The target is the putative catalytic core domain-containing protein of NTP pyrophosphohydrolase MazG.

Target sequence: MDERQWETVRRLADWLAEGSTQSPEMQRVLQCLKLGEEAGEVAEAVIGALGQNPRKGFSHTWDDVADELCDVVISALVALVRIHPDPPAAFDAHLAKVARRAFPAGRPESRDQR

Starting nanobody binder, numbered sequentially along the chain: QVKLQESGGGLVQPGGSLRLSCASSVPTSKIFLLGWYRQAPGKQRELVAGIVKNGLTLYADSVKGRFTISRDDAKNTVFLQMNSLTTEDTAVYYCNAVLRRGLILTDYWGQGTQVTVSS

Computed backbone of the complex, before any changes:
């Protein structure tokens, strides 16, 4: 993510906070807990894109799945900027840690993993 | 507009019990978080208990084991059972509802009900 994207996320986080009557501590809790419901919306969209919605069949497209995934990413980034003093550095450090675990030095590149 | 109406407050002796009720004008099954807050004279409003749509409950340390939050979605009502009351529990108790619409959380508050614990 570039600096403009992080700035947009911070502006969004501030805007959401202005709309809340909750304490800053409670806002952090709720921002994290709503991710569970938003992940459920991804699952609903996948079921609908597969034609498996029990009432509606093909209720969603894979574009709808992508939109729901973006919502989860945005909400997670908003939560991160509210709880961490340096969100870009935290994300980059964690991504590097995951990459070192997945792609260790000297390991052959042929892996069937997603 | 979400309207919340508290009831069940009153005067009770230390060691006694009260049950607060909060009726919602919208289905409680659609509310992301239902909560009870309280504000004692000269103090800030504080969370007492909350119940998330998924069933997760939250309690202030000062009330754990004495208070129980519950919901009855058939009646669109959230309850706070308060046992082993002390004078420190004296406050106005407010019902709170948090609705989620996409990325946005919106708070709604009741008018409050007085709970007074005194001998």
């Amino acid at each position: 993510m570039d600096e403009r994207q992080w700035e947009t996320v911070r502006r969004l986080a501030d805007w959401l906070a202005e709309g809340s009557t909750q304490s800053p501590e409670m806002q952090r809790v709720l921002q994290c807990l709503k991710l569970g419901e938003e992940a459920g919306e991804v699952a609903e969209a996948v079921i609908g894109a597969l034609g498996q919605n029990p009432r509606k069949g093909f209720s969603h497209t894979w574009d709808d799945v992508a939109d729901e995934l973006c919502d989860v990413v945005i909400s997670a980034l908003v939560a991160l900027v509210r709880i961490h003093p340096d969100p870009p550095a935290a994300f980059d450090a964690h991504l590097a840690k995951v990459a070192r675990r997945a792609f260790p030095a000297g390991r052959p590149e042929s892996r069937d993993q997603r | 507009q979400v309207k919340l109406q508290e009831s069940g407050g009153g005067l009770v002796q230390p060691g006694g019990s009260l049950r607060l009720s909060c009726a919602s004008s919208v289905p409680t099954s659609k509310i992301f978080l239902l909560g009870w807050y309280r504000q004692a004279p000269g103090k800030q409003r504080e969370l007492v208990a909350g119940i998330v749509k998924n069933g997760l409950t939250l309690y202030a340390d000062s009330v754990k084991g004495r208070f129980t939050i519950s919901r009855d979605d058939a009646k669109n009502t959230v309850f706070l059972q308060m046992n082993s009351l002390t004078t420190e529990d004296t406050a106005v108790y407010y019902c709170n509802a948090v609705l989620r619409r996409g990325l946005i959380l919106t708070d709604y508050w009741g008018q409050g009900t007085q709970v007074t614990v005194s001998s």

All structures and binding changes here are computed predictions, not experimental observations.

## G102T in CDR3

If G102T goes into the binder, is the complex more or less stable? Less stable, the model predicts. Glycine and threonine alike only graze target K34 and E38, but binder F32 and K53 stop packing against target E37, and binder V98 loses target L30. The loop may need glycine's flexibility, so the starting sequence remains the working design.

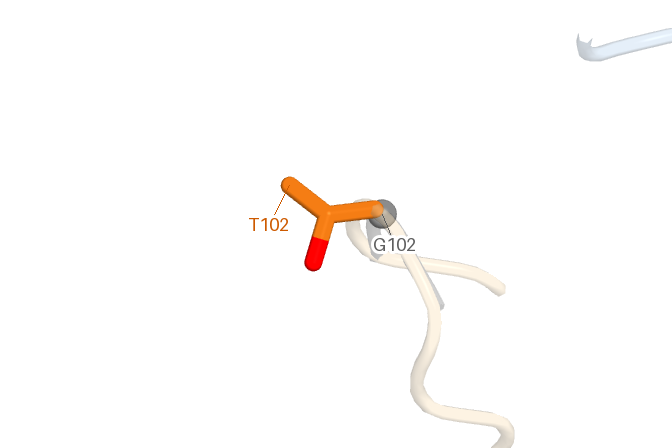
G102T, with the old side chain gray and the new one orange; target residues, blue in close-ups, are too distant to appear here. In every panel, a dashed line is a polar contact in that particular model; the description keeps to bonds found in a majority of the models.

## T57L in CDR2

Does T57L weaken or strengthen binding? It strengthens predicted binding, and joins the working design. Neither the polar threonine nor the greasier leucine keeps a steady contact with the target, so the contacts don't explain the gain.

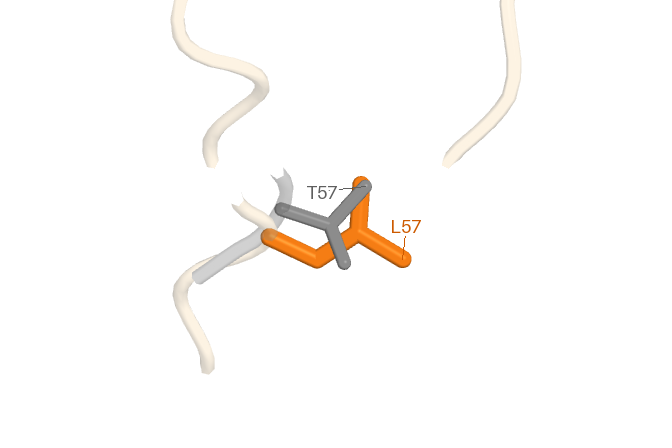
T57L, with no target residue near enough to draw.

## F32L in CDR1

Does F32L hold the target more firmly than the working design does? No, less firmly in the prediction. Phenylalanine lies against target L30, L33, K34 and E37. Leucine keeps the last three but misses L30, and binder L56 also loses target L33. The broad ring probably covers this stretch of helix better, and F32 stays.

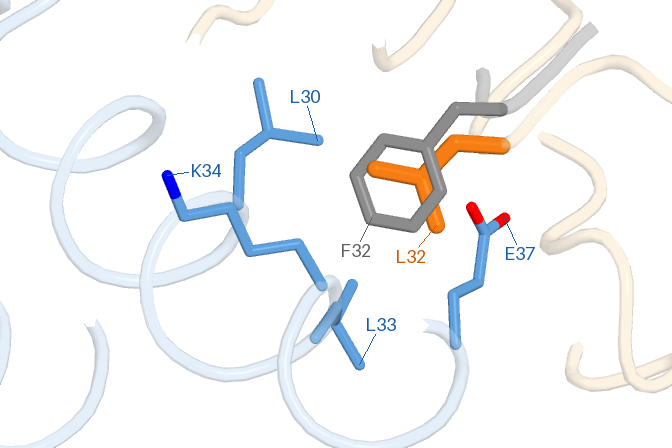
F32L beside target L30, L33, K34 and E37.

## L105I in CDR3

Does binding survive L105I intact? No, it is predicted to weaken. Leucine rests on both target L30 and K34, while isoleucine reaches only K34. The two are the same size, so branching nearer the backbone seems to spoil the fit, despite a new salt bridge from binder R100 to target E38. L105 stays.

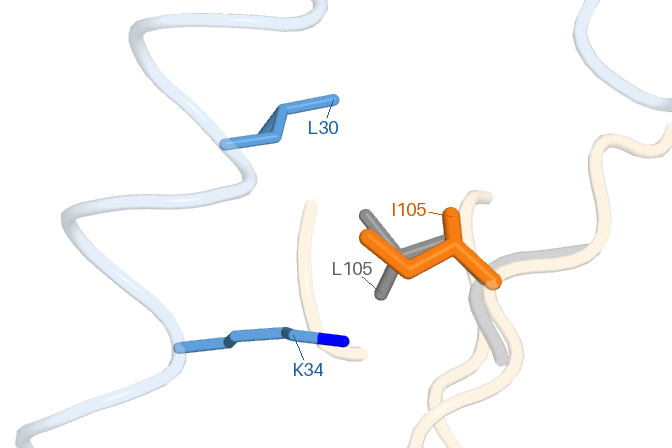
L105I beside target L30 and K34.

## L103E in CDR3

With L103E, is the complex more or less stable? The modelled complex is less stable. The backbone hydrogen bond to target K34 persists, but leucine's packing against target D71, I74 and S75 disappears, and glutamate brings its negative charge close to that of D71. Lost packing and repulsion may both contribute. The mutation is dropped.

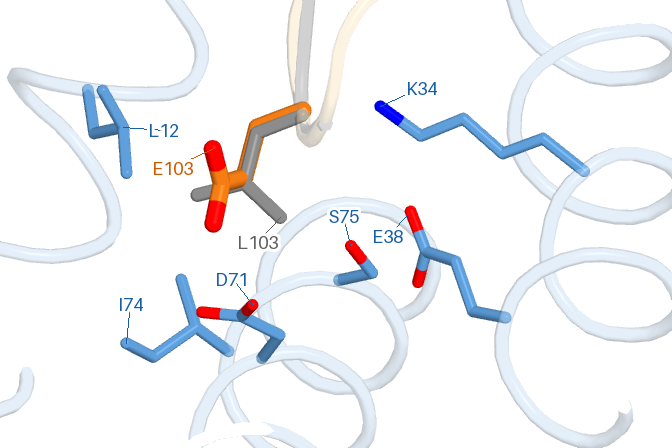
L103E among target L12, K34, E38, D71, I74 and S75.

## D107A in CDR3

Does D107A weaken or strengthen binding? It weakens predicted binding. Aspartate nestles against target loop residues T21 and Q22, hydrogen bonding to both and to the T21 backbone. Alanine's methyl group cannot make those bonds and only brushes the pair, while binder V98 loses target L30. D107 looks like a polar anchor, and it stays.

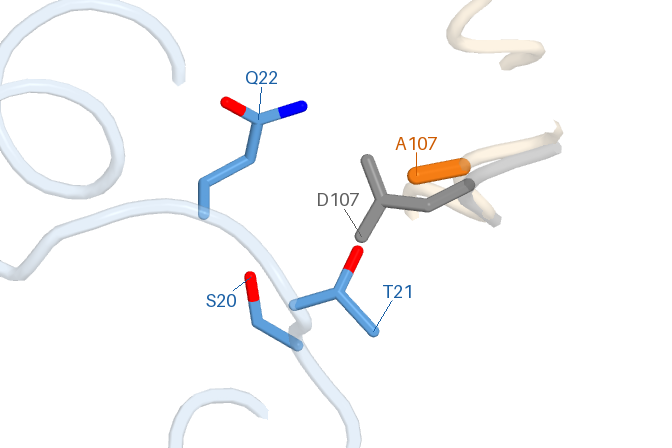
D107A beside target S20, T21 and Q22.

## F32D in CDR1

Is the target bound more firmly with F32D? No, far less firmly, by the model's estimate. Phenylalanine spans target L30, L33, K34 and E37, but the mutant cannot be placed reliably, so its contacts are unknown. A short, negative side chain is plausibly a poor match for two leucines and a glutamate. The working design keeps F32.

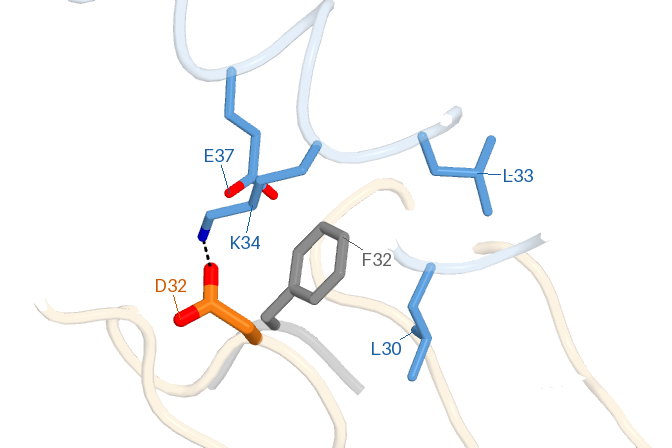
F32D with target L30, L33, K34 and E37.

## R100W in CDR3

Does binding come through R100W intact? No, computed binding weakens. Arginine packs against target K34 and E37 and forms salt bridges with E37 and E41, whereas neutral tryptophan settles on target L30, Q31 and K34.

Neighbouring contacts shift too. The backbone hydrogen bond to target K34 passes from binder L103 to G102, L103 picks up target L12 and L16, and binder L105 loses K34. The new packing apparently cannot make up for the lost charge pairing, so R100 stays.

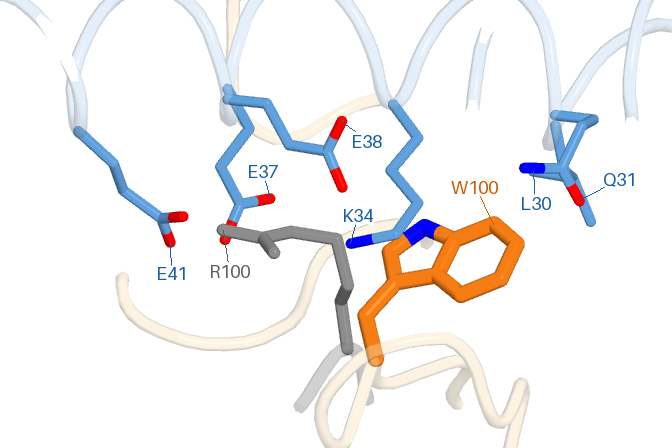
R100W among target L30, Q31, K34, E37, E38 and E41.

## I104V in CDR3

Would I104V make the complex more or less stable? It is predicted to be about equally stable. Isoleucine leans on target W15, and the smaller valine meets both W15 and L16. Either hydrophobic side chain seems adequate, and the working design retains I104.

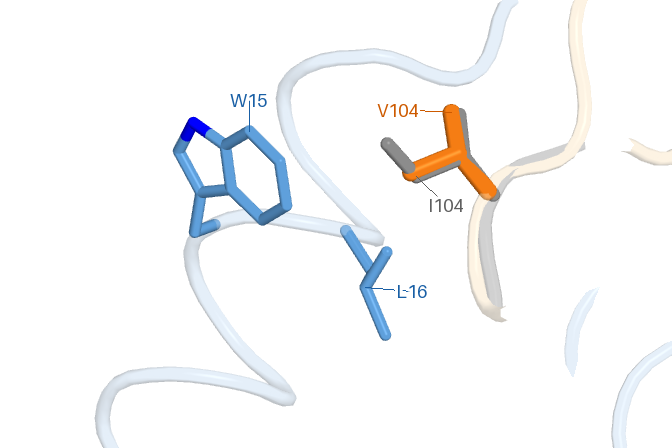
I104V beside target W15 and L16.

## K53R in CDR2

Does K53R weaken or strengthen binding? It strengthens binding in the model, and is carried forward. Lysine and arginine each form a salt bridge with target E37, so no new contact accounts for the gain. Arginine's broad, flat charged group may simply meet the glutamate with better geometry.

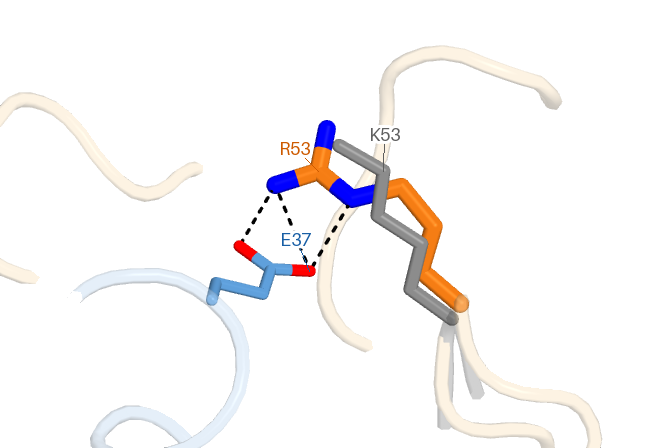
K53R beside target E37.

## L56I in CDR2

Does L56I leave the target more firmly bound? No, the expected grip is about the same. Leucine packs against target L33, while isoleucine only skims it, which suggests that this contact can loosen at little cost. With nothing gained, L56 stays.

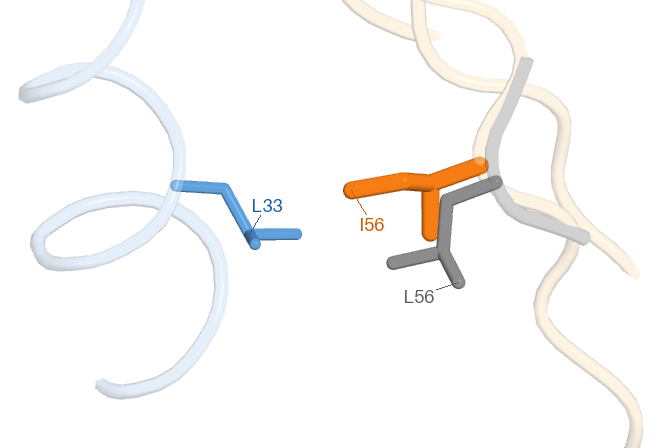
L56I beside target L33.

## L33F in CDR1

Does binding survive the binder mutation L33F intact? Yes, and it is predicted to improve. Leucine rests on target L30 alone, while phenylalanine reaches M26 as well. Covering two hydrophobic residues a helical turn apart probably outweighs the loss of binder V98's contact with L30. F33 enters the working design.

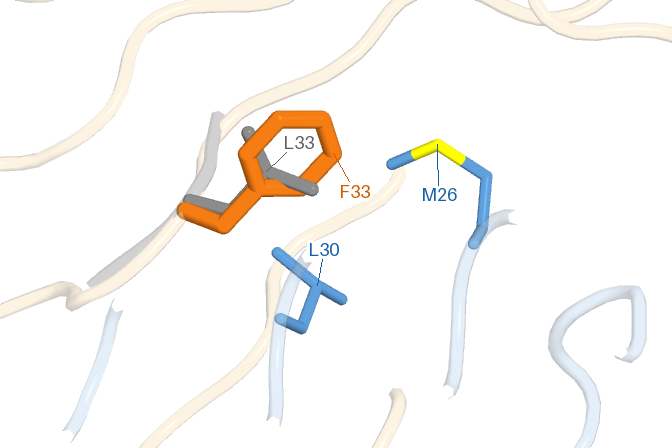
Binder L33F beside target M26 and L30.

## L58Y in CDR2

If L58Y goes in, is the complex more or less stable? Far less stable, according to the prediction. Leucine lightly touches target M26 and V29, and tyrosine finds no lasting contact. Binder D107 stops packing against target Q22, though binder R100 gains a salt bridge to target E38. These changes hardly explain so large a drop; perhaps the bulky ring disturbs how the binder sits. L58 stays.

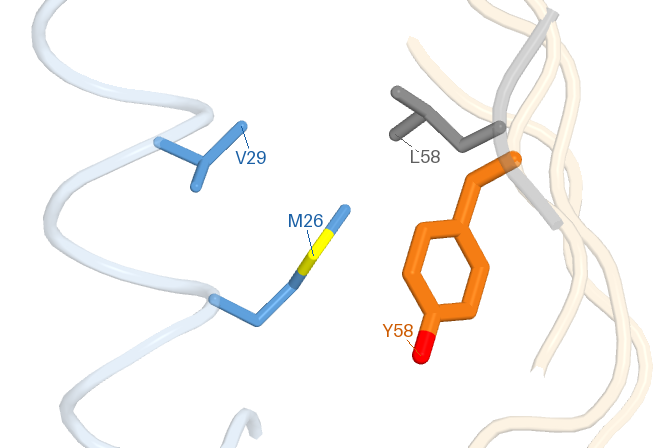
L58Y with target M26 and V29.

## N96Y in CDR3

Does N96Y weaken or strengthen binding? It weakens modelled binding. Like asparagine, tyrosine hydrogen bonds to target Q22, and both it and binder Y37 now pack against that residue. However, binder D107 loses its own hydrogen bond and packing with Q22. The ring seems to displace a better partner, so N96 stays.

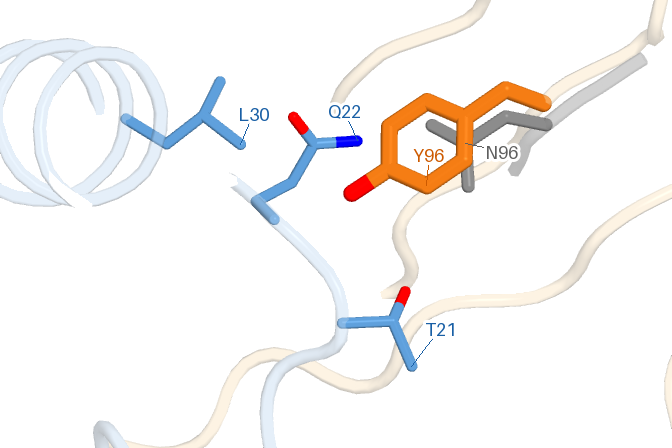
N96Y with target T21, Q22 and L30.

## L103G in CDR3

Does L103G give a firmer hold than the working design has? No, the predicted hold is looser. Glycine keeps the backbone hydrogen bond to target K34 but has no side chain to replace leucine's packing against target D71. Together with L103E, this suggests that leucine's side chain matters beyond the backbone bond. L103 stays.

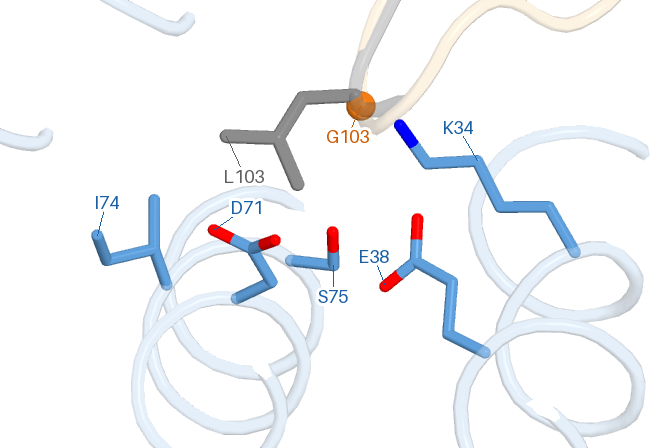
L103G among target K34, E38, D71, I74 and S75.

## F33N in CDR1

Does binding remain intact with F33N? No, it is predicted to weaken greatly. Phenylalanine covers target M26 and L30, while asparagine keeps only L30, and binder D107 stops packing against target Q22. Binder L58, V98 and W109 gain contacts with target M26, L30 and T21 respectively, without rescuing the mutant. The order of phenylalanine, then leucine, then asparagine suggests that this patch rewards hydrophobic bulk. F33 stays.

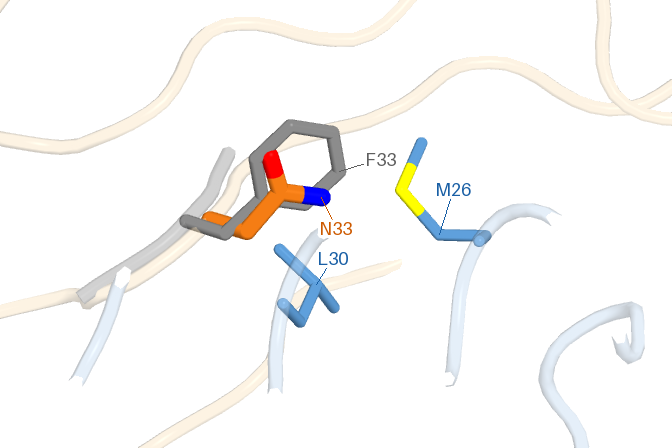
F33N beside target M26 and L30.

## What this target wants

The best design carries L33F, K53R and T57L, and is predicted to bind far better than the starting nanobody, with a confidently modelled interface.

Final sequence: QVKLQESGGGLVQPGGSLRLSCASSVPTSKIFFLGWYRQAPGKQRELVAGIVRNGLLLYADSVKGRFTISRDDAKNTVFLQMNSLTTEDTAVYYCNAVLRRGLILTDYWGQGTQVTVSS

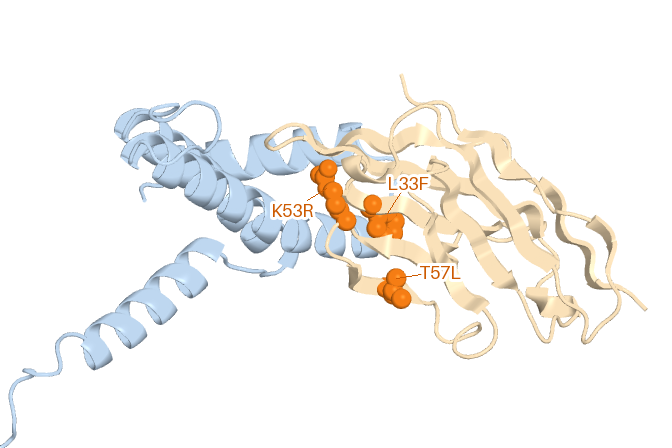
The final complex, with the target pale blue, the binder pale orange and the side chains that differ from the start as orange spheres.

Along the target helix from M26 to K34, the predictions favor well-fitted hydrophobic side chains: phenylalanine at binder positions 32 and 33, and leucine at 105. Farther along, they favor positive charge, with binder R53 pairing with target E37, and binder R100 with target E37 and E41. At the target's S20 to Q22 loop, they favor compact hydrogen bonding partners, namely binder D107 and N96.

Elsewhere in the binder, the model prefers glycine at 102 and leucine at 103, as well as leucine at 57 and 58 for less clear reasons. It tolerates isoleucine at 56 and valine at 104.

The predictions argue most strongly against small polar or acidic replacements for the binder's rings at 32 and 33, and against tyrosine at 58. They also discourage placing an acid near target D71, giving up binder R100's salt bridges, or crowding binder D107 away from target Q22.